A tyrosine on one of the target's helices lay in the middle of the binding site, with aspartates, leucines and a proline around it. The target was a winged helix-turn-helix domain-containing protein from Actinomycetes, and the binder was a nanobody. All structures and binding effects described here were predicted computationally, and none was measured.

Target sequence: MLPENDDDDVGPHPDIRPGAPTPLYEQVADLIEARVRAGELKVESRLPAERDLRDYYGVAYVTIRRAMEILRERGTVQTVHGRGTFVVRMPRSK

Starting nanobody: QVQLVESGGGLVQPGRSLRLSCAASGYSSSFHVMAWYRQAPGKQRELVASILDGIMTYYADSVKGRFTISRDNGKNTVYLQMNSLKPEDTAVYYCNVRGSKYWGQGTQVTVSS

Structure prediction before any mutation:
């Protein structure tokens, strides 16, 4: 296991806007869907693990977990116990 | 306990290309988020590009369209292809594993006539 890093050293991913009215977990969900629409994340592919998405976006783990809940509620992803979270539908445009 | 070794820097003329490599090793056998930062004299270190598992990428606006981050599938090696280099790209380039305080020694890139 890598030593825990202080996220303040590098800050969140530049596309994250902490001062915006949109909650961070919704921002993360929207960014993930944008990557699906752009073809970077393929329908029927497995999403990166939540731990890795946390490290990539530089946000709290609970923010990522709640973003996944939003994505599941939207029908964009489906979590399969023991196998991970998969993109299951192309999200509609924002 | 994590070691990061950057290589591939050098002195080049404007408009030329360089390819940087970073090998990560140590306690953990797997590094999913890897990034390139750079620091020019008198400036703060800035994020240049990052990659998650060869799938999700990010580029600073100043390098979009000119730099490409990539990695071998499932490997702890990340690359930065730097095309159309400009004098303002002159810096020490550092590789970093996101979520880690570990940094490599850096590799110098100098773009000058």
């Amino acid at each position: 296991m890598l030593p825990e890093n202080d996220d303040d050293d590098v800050g969140p991913h530049p596309d994250i806007r902490p001062g915006a009215p949109t909650p961070l977990y919704e921002q993360v969900a929207d960014l993930i869907e944008a990557r699906v629409r752009a073809g970077e994340l393929k329908v029927e592919s497995r999403l990166p693990a939540e731990r890795d998405l946390r490290d990539y976006y530089g946000v709290a783990y609970v923010t990522i977990r709640r973003a996944m809940e939003i994505l599941r509620e939207r029908g964009t992803v489906q979590t399969v116990h023991g196998r991970g979270t998969f993109v299951v539908r192309m999200p509609r445009s924002k | 306990q994590v070691q990061l070794v950057e290589s591939g820097g050098g002195l080049v003329q404007p408009g030329r290309s360089l390819r940087l490599s970073c090998a990560a090793s140590g306690y953990s056998s797997s590094f999913h988020v890897m990034a390139w930062y750079r620091q020019a004299p008198g400036k703060q270190r800035e994020l240049v590009a990052s990659i998650l598992d060869g799938i999700m990428t990010y580029y600073a606006d100043s390098v979009k369209g000119r730099f490409t981050i990539s990695r071998d599938n499932g490997k702890n090696t990340v690359y930065l292809q730097m095309n159309s280099l400009k004098p303002e790209d002159t810096a020490v380039y550092y590789c970093n594993v996101r979520g880690s305080k570990y940094w490599g020694q850096g590799t110098q890139v100098t773009v000058s006539s």

Numbering is sequential along each chain and follows no antibody scheme. In the starting model, that tyrosine, target Y56, met binder V33 from CDR1 and L52, M56 and T57 from CDR2. Each mutant was made from the working design, meaning the best design so far, and compared with it.

## Mutant 1: I55V and Y102G

Binder I55 in CDR2 rested against target L41, while Y102 in CDR3 had no lasting contact. With I55V and Y102G, predicted binding was essentially unchanged, and the starting nanobody remained the working design. The valine only grazed target E40 and L41, and the pose shifted, suggesting that the original L41 contact contributed little.

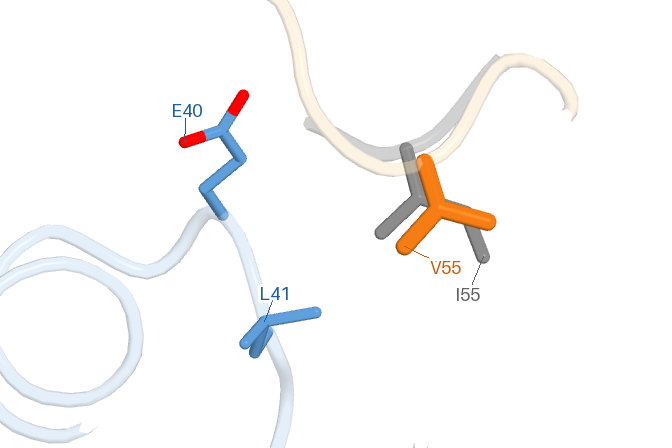
Binder I55V near target E40 and L41, with the old side chain in gray, the new one in orange and target residues in blue. These views use one predicted model apiece and draw its polar contacts as dashes; a bond that most other predictions lack is treated as absent in the text.

## Mutant 2: F31M and M56F

F31M changed a CDR1 residue outside the interface, and M56F replaced a CDR2 methionine nestled among target R35, L41, L53, Y56 and Y57. Predicted affinity decreased. The phenylalanine kept those neighbors and added target P48, but binder T57 lost its backbone hydrogen bond to target E40. A rigid ring may have displaced the adjacent backbone, although F31M was not tested separately.

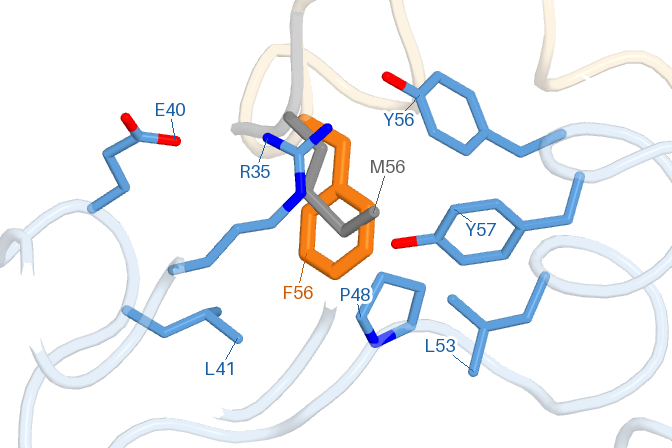
Binder M56F among target R35, E40, L41, P48, L53, Y56 and Y57.

## Mutant 3: S28F and D53Y

S28F altered a CDR1 serine with no regular partner, while D53Y removed a CDR2 negative charge lying close to target D52. Predicted affinity stayed about level. The tyrosine hydrogen-bonded to target D52, and the phenylalanine found no stable contact. Trading a like charge for a hydrogen bond apparently gained little, perhaps because water competed for the same groups.

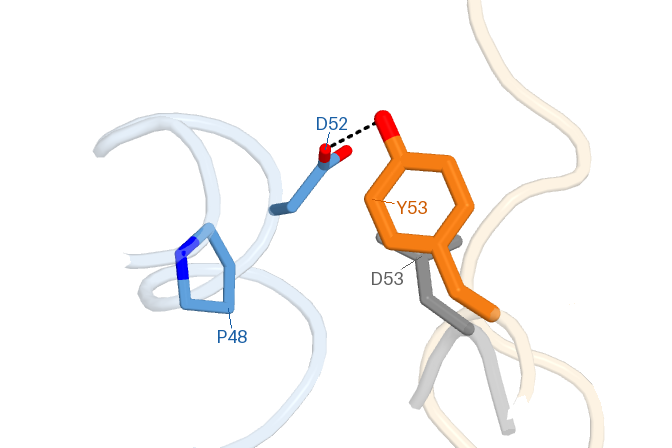
Binder D53Y beside target P48 and D52.

## Mutant 4: S28L and L52Q

S28L, at the same noncontacting serine, accompanied L52Q, which replaced a CDR2 leucine seated against target P48, D52, L53 and Y56. This mutant was a far poorer predicted binder. It could not be placed reliably on the target, so its contacts were unknown. A polar amide plausibly suited the largely nonpolar seat badly, though the two mutations were not separated.

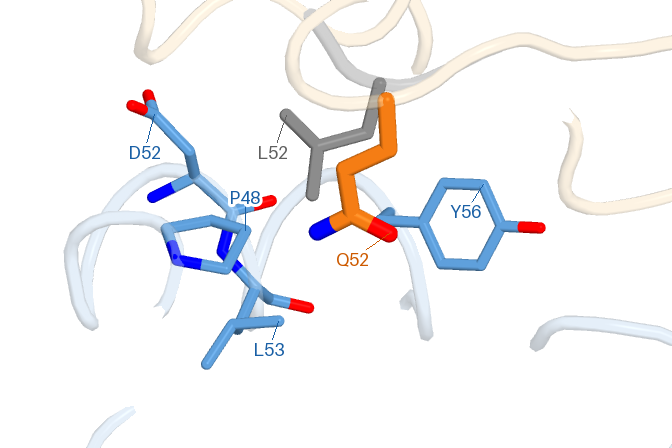
Binder L52Q, overlaid on the working design's pose, with target P48, D52, L53 and Y56.

## Mutant 5: H32Y and M56I

Binder H32 in CDR1 touched and hydrogen-bonded to target D52, and binder M56 lay among target R35, L41, L53, Y56 and Y57. Together, H32Y and M56I sharply reduced predicted binding. No dependable model of the complex emerged. The larger tyrosine might have disturbed the D52 contact, or the branched isoleucine might have lacked methionine's reach.

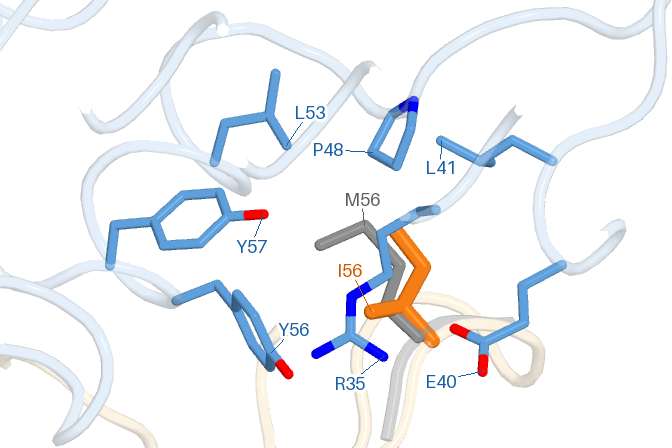
Binder M56I with target R35, L41, L53, Y56 and Y57.

## Mutant 6: S28G and D53G

S28G and D53G removed two binder side chains, the first without a steady partner and the second near the like-charged target D52. Predicted binding was about the same. Neither glycine made a persistent contact. As with D53Y, simply removing the negative charge seemed insufficient to help.

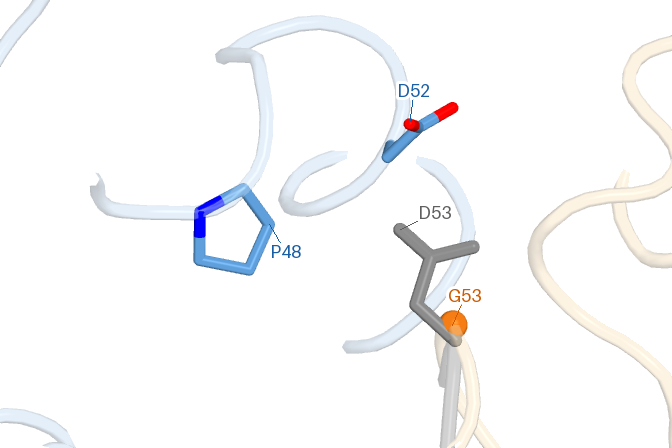
Binder D53G near target P48 and D52.

## Mutant 7: S28M and V33N

S28M again varied the free serine, while V33N replaced a CDR1 valine lying against target D52 and Y56. Predicted affinity was lower. The methionine stayed out of the interface, and the asparagine only brushed target D52, D55 and Y56. Elsewhere, binder R45 and Y94 reached target P3, and binder R98 hydrogen-bonded to the backbone of target Y56. These gains apparently failed to offset the loss of the valine's nonpolar packing.

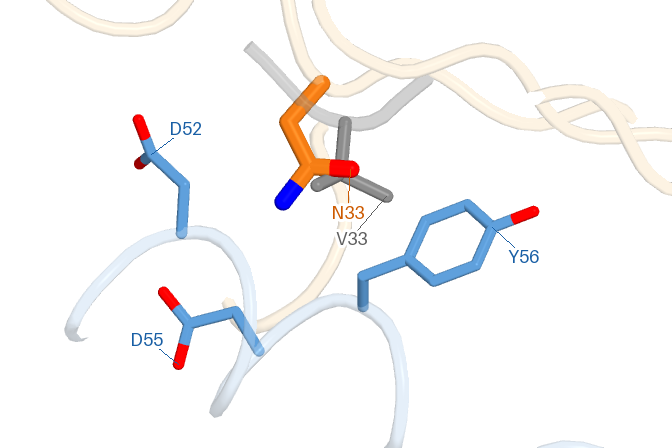
Binder V33N with target D52, D55 and Y56.

## Mutant 8: Y58F and V97M

Binder Y58 in CDR2 leaned on target H13 and P14, whereas V97 in CDR3 had no consistent contact. Y58F with V97M left predicted affinity roughly where it had been. The phenylalanine preserved the packing, and the methionine added none, so the tyrosine's hydroxyl appeared dispensable.

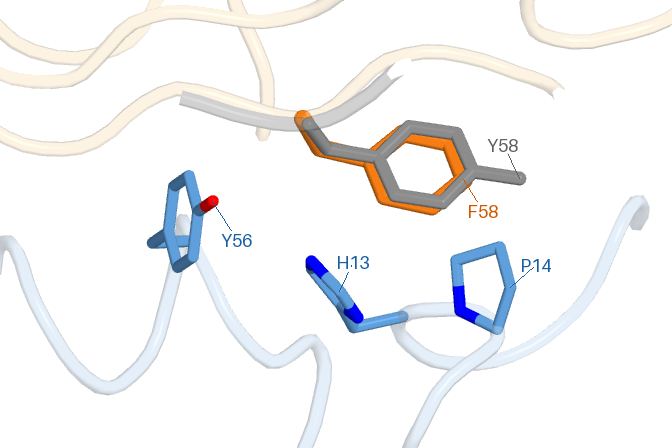
Binder Y58F with target H13, P14 and Y56.

## Mutant 9: L52F and I55H

L52F and I55H put rings at two CDR2 positions, where leucine had met target P48, D52, L53 and Y56 and isoleucine had met target L41. Predicted affinity decreased steeply. The binding pose was too uncertain for contacts to be assigned. Phenylalanine may have been too bulky for the leucine's seat, but the histidine could also have contributed.

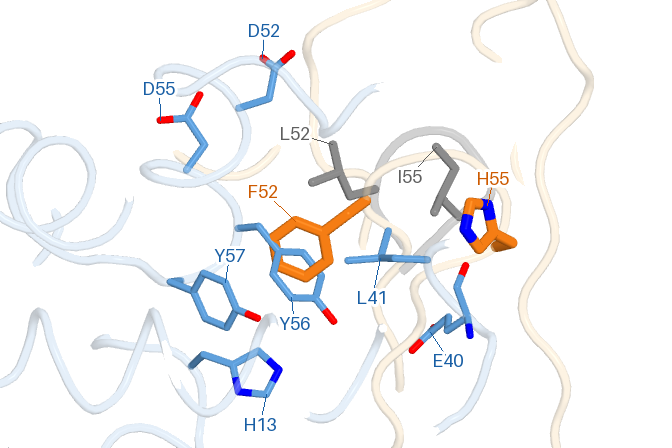
Binder L52F and I55H, overlaid on the working design's pose, with target residues including E40, L41, D52 and Y56.

## Mutant 10: D53E and Y102K

D53E lengthened the acidic side chain near target D52, and Y102K changed a CDR3 residue outside the interface. There was no appreciable change in predicted binding. The glutamate still placed a negative charge beside target D52, and the lysine found no partner, so the interface chemistry was probably much as before.

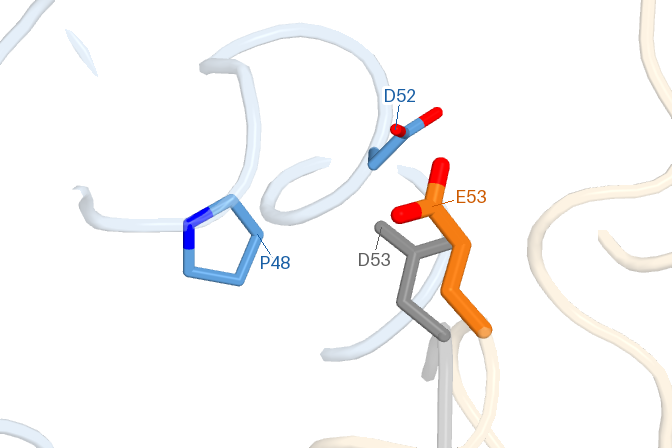
Binder D53E beside target P48 and D52.

## Mutant 11: S28E and M56Y

S28E put a charge on the noncontacting CDR1 position, and M56Y replaced the methionine surrounded by target R35, L41, L53, Y56 and Y57. The mutant was inferior by the score. Its glutamate made no steady contact, while its new tyrosine kept the methionine's neighbors and hydrogen-bonded to target Y57. As with M56F, however, binder T57 lost its backbone hydrogen bond to target E40, strengthening the inference that a ring here disturbed the neighboring backbone.

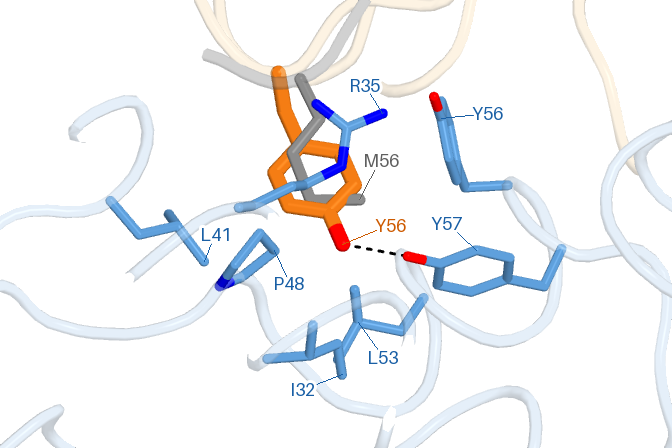
Binder M56Y among target I32, R35, L41, P48, L53, Y56 and Y57.

## Mutant 12: S50E and I55V

In CDR2, S50E replaced a serine that just reached target Y56, and I55V again shortened the residue against target L41. Predicted binding was reduced. The glutamate pressed against target Y56, the valine skimmed target E40 and L41, and binder K101 gained contact with target D7. Because I55V had been tolerated in mutant 1, S50E was the likelier cause, possibly through partial burial of its charge.

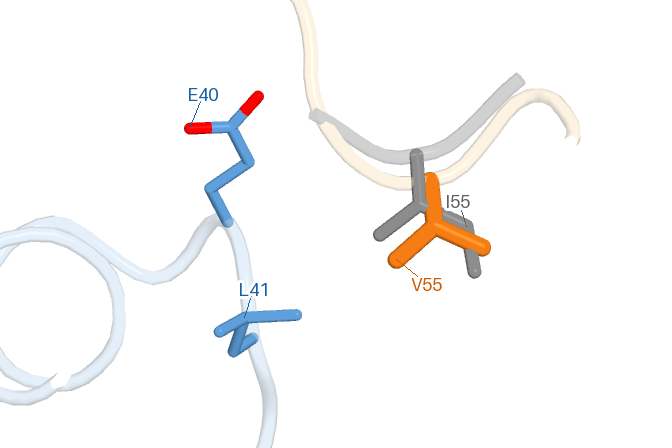
Binder I55V with target E40 and L41.

## Mutant 13: D53R and S100G

The working design was still the starting nanobody. D53R reversed the charge beside target D52, and S100G changed a CDR3 serine with no lasting contact. Predicted binding improved, and both mutations entered the working design.

The arginine touched target D52 only lightly, as did the glycine target V10, so direct contacts explained little. Attraction to the acidic surface would fit the lack of gain with tyrosine, glycine or glutamate at binder position 53. Added CDR3 flexibility from the glycine could also have mattered.

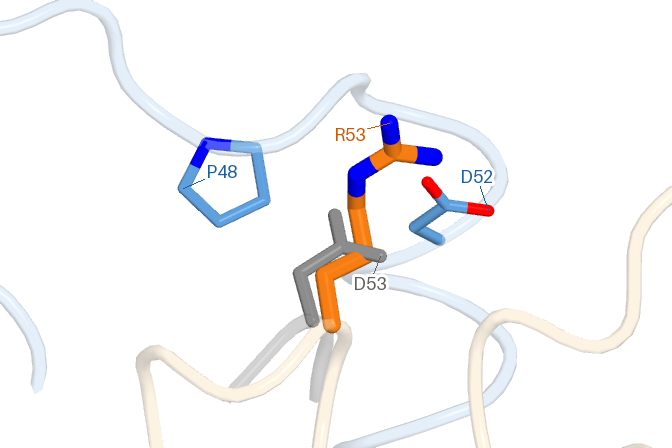
Binder D53R near target P48 and D52.

## Mutant 14: L52V and G99N

In the new working design, binder L52 lay against target P48, D52 and Y56, and G99 in CDR3 grazed target V10 and D55. With L52V and G99N, predicted affinity was much lower. The valine retained target P48 and Y56 but lost D52, while the asparagine contacted target D55 and hydrogen-bonded to D9. The shorter valine may have underfilled the site. Alongside L52Q and L52F, this suggested a need for leucine's particular shape, although each came with a second mutation.

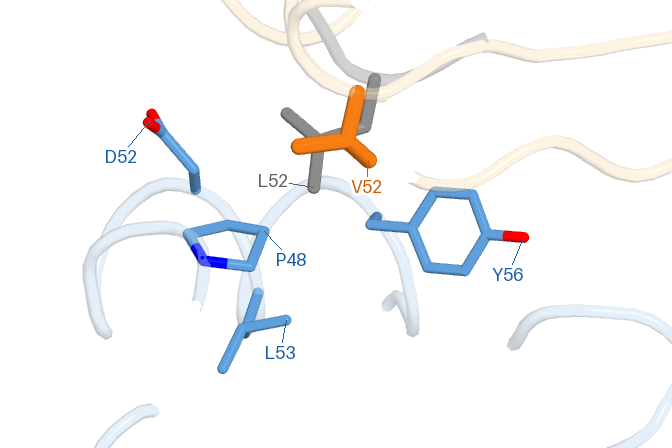
Binder L52V with target P48, D52, L53 and Y56.

## Mutant 15: Y58L and G99K

Y58L removed the ring resting on target H13 and P14, and G99K replaced the glycine in faint contact with target V10 and D55. The result was a much poorer predicted binder. The leucine still met target H13 and P14, while the lysine formed a salt bridge with target D9 and touched G58. These contacts did not account for the decline. Since Y58F had been tolerated, a flat ring may have mattered, or the lysine may have strained CDR3.

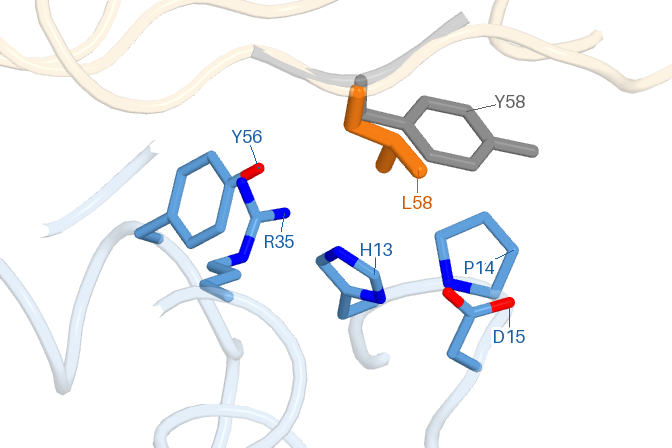
Binder Y58L with target H13, P14, D15, R35 and Y56.

## Mutant 16: H32P and G99R

H32P replaced the CDR1 histidine that touched and hydrogen-bonded to target D52, and G99R replaced the glycine grazing target V10 and D55. Predicted affinity increased, and both mutations were carried forward.

The proline stayed against target D52 without the hydrogen bond. The arginine lay along target V10, D55 and G58 and hydrogen-bonded to the backbones of target G11, D55 and Y56, while binder I55 gained contact with target P48. Arginine's branched, flat tip can engage several carbonyls at once, which may have distinguished it from asparagine and lysine. Proline may also have stiffened CDR1, and neither effect was isolated.

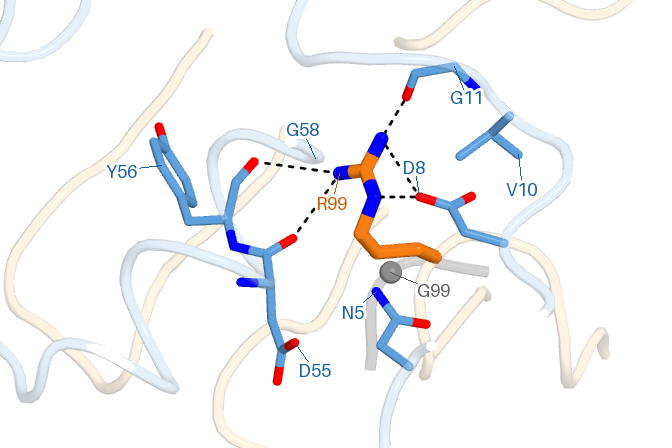
Binder G99R with target N5, D8, V10, G11, D55, Y56 and G58.

## The final design and what the predictions favored

The best design overall carried H32P, D53R, G99R and S100G. It was a far better predicted binder than the starting nanobody, and its interface was modelled with confidence.

Final sequence: QVQLVESGGGLVQPGRSLRLSCAASGYSSSFPVMAWYRQAPGKQRELVASILRGIMTYYADSVKGRFTISRDNGKNTVYLQMNSLKPEDTAVYYCNVRRGKYWGQGTQVTVSS

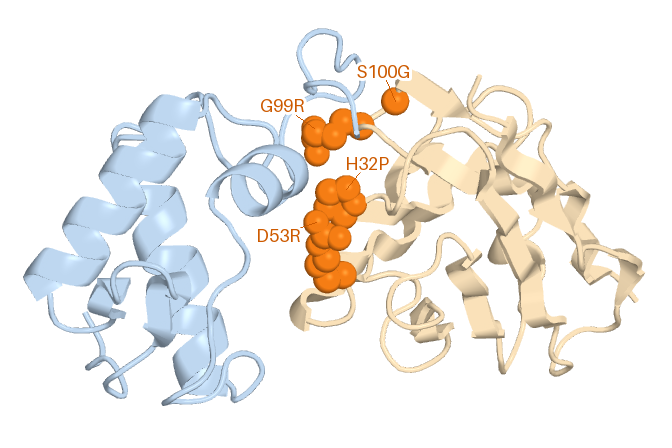
The whole final complex, with the target in pale blue, the binder in pale orange and side chains that differ from the start as orange spheres.

The predictions favored a closely fitted nonpolar core around target Y56, made of binder V33, L52 and a flexible M56. Beside it, binder T57 made backbone hydrogen bonds to target R35, E40 and Y56. An aromatic residue at binder position 58, tyrosine or phenylalanine, suited target H13 and P14, while the binder's framework covered target V10 with Y37 and W103, and P14 with L47.

Around that core, the predictions favored positive charge. In the final model, binder R53 formed a salt bridge with target D52, binder R98 and K101 paired with target D7, and binder R99 bonded to the target's backbone. The new arginines arrived alongside G100 and P32, so the support was for those pairs.

The predictions disfavored mutants that replaced binder L52, put a ring or isoleucine at position 56, brought asparagine to 33 or glutamate to 50, or combined leucine at 58 with lysine at 99. These cautions also rested on paired mutations. Across them, an added hydrogen bond or salt bridge did not make up for a disturbed core in predicted binding.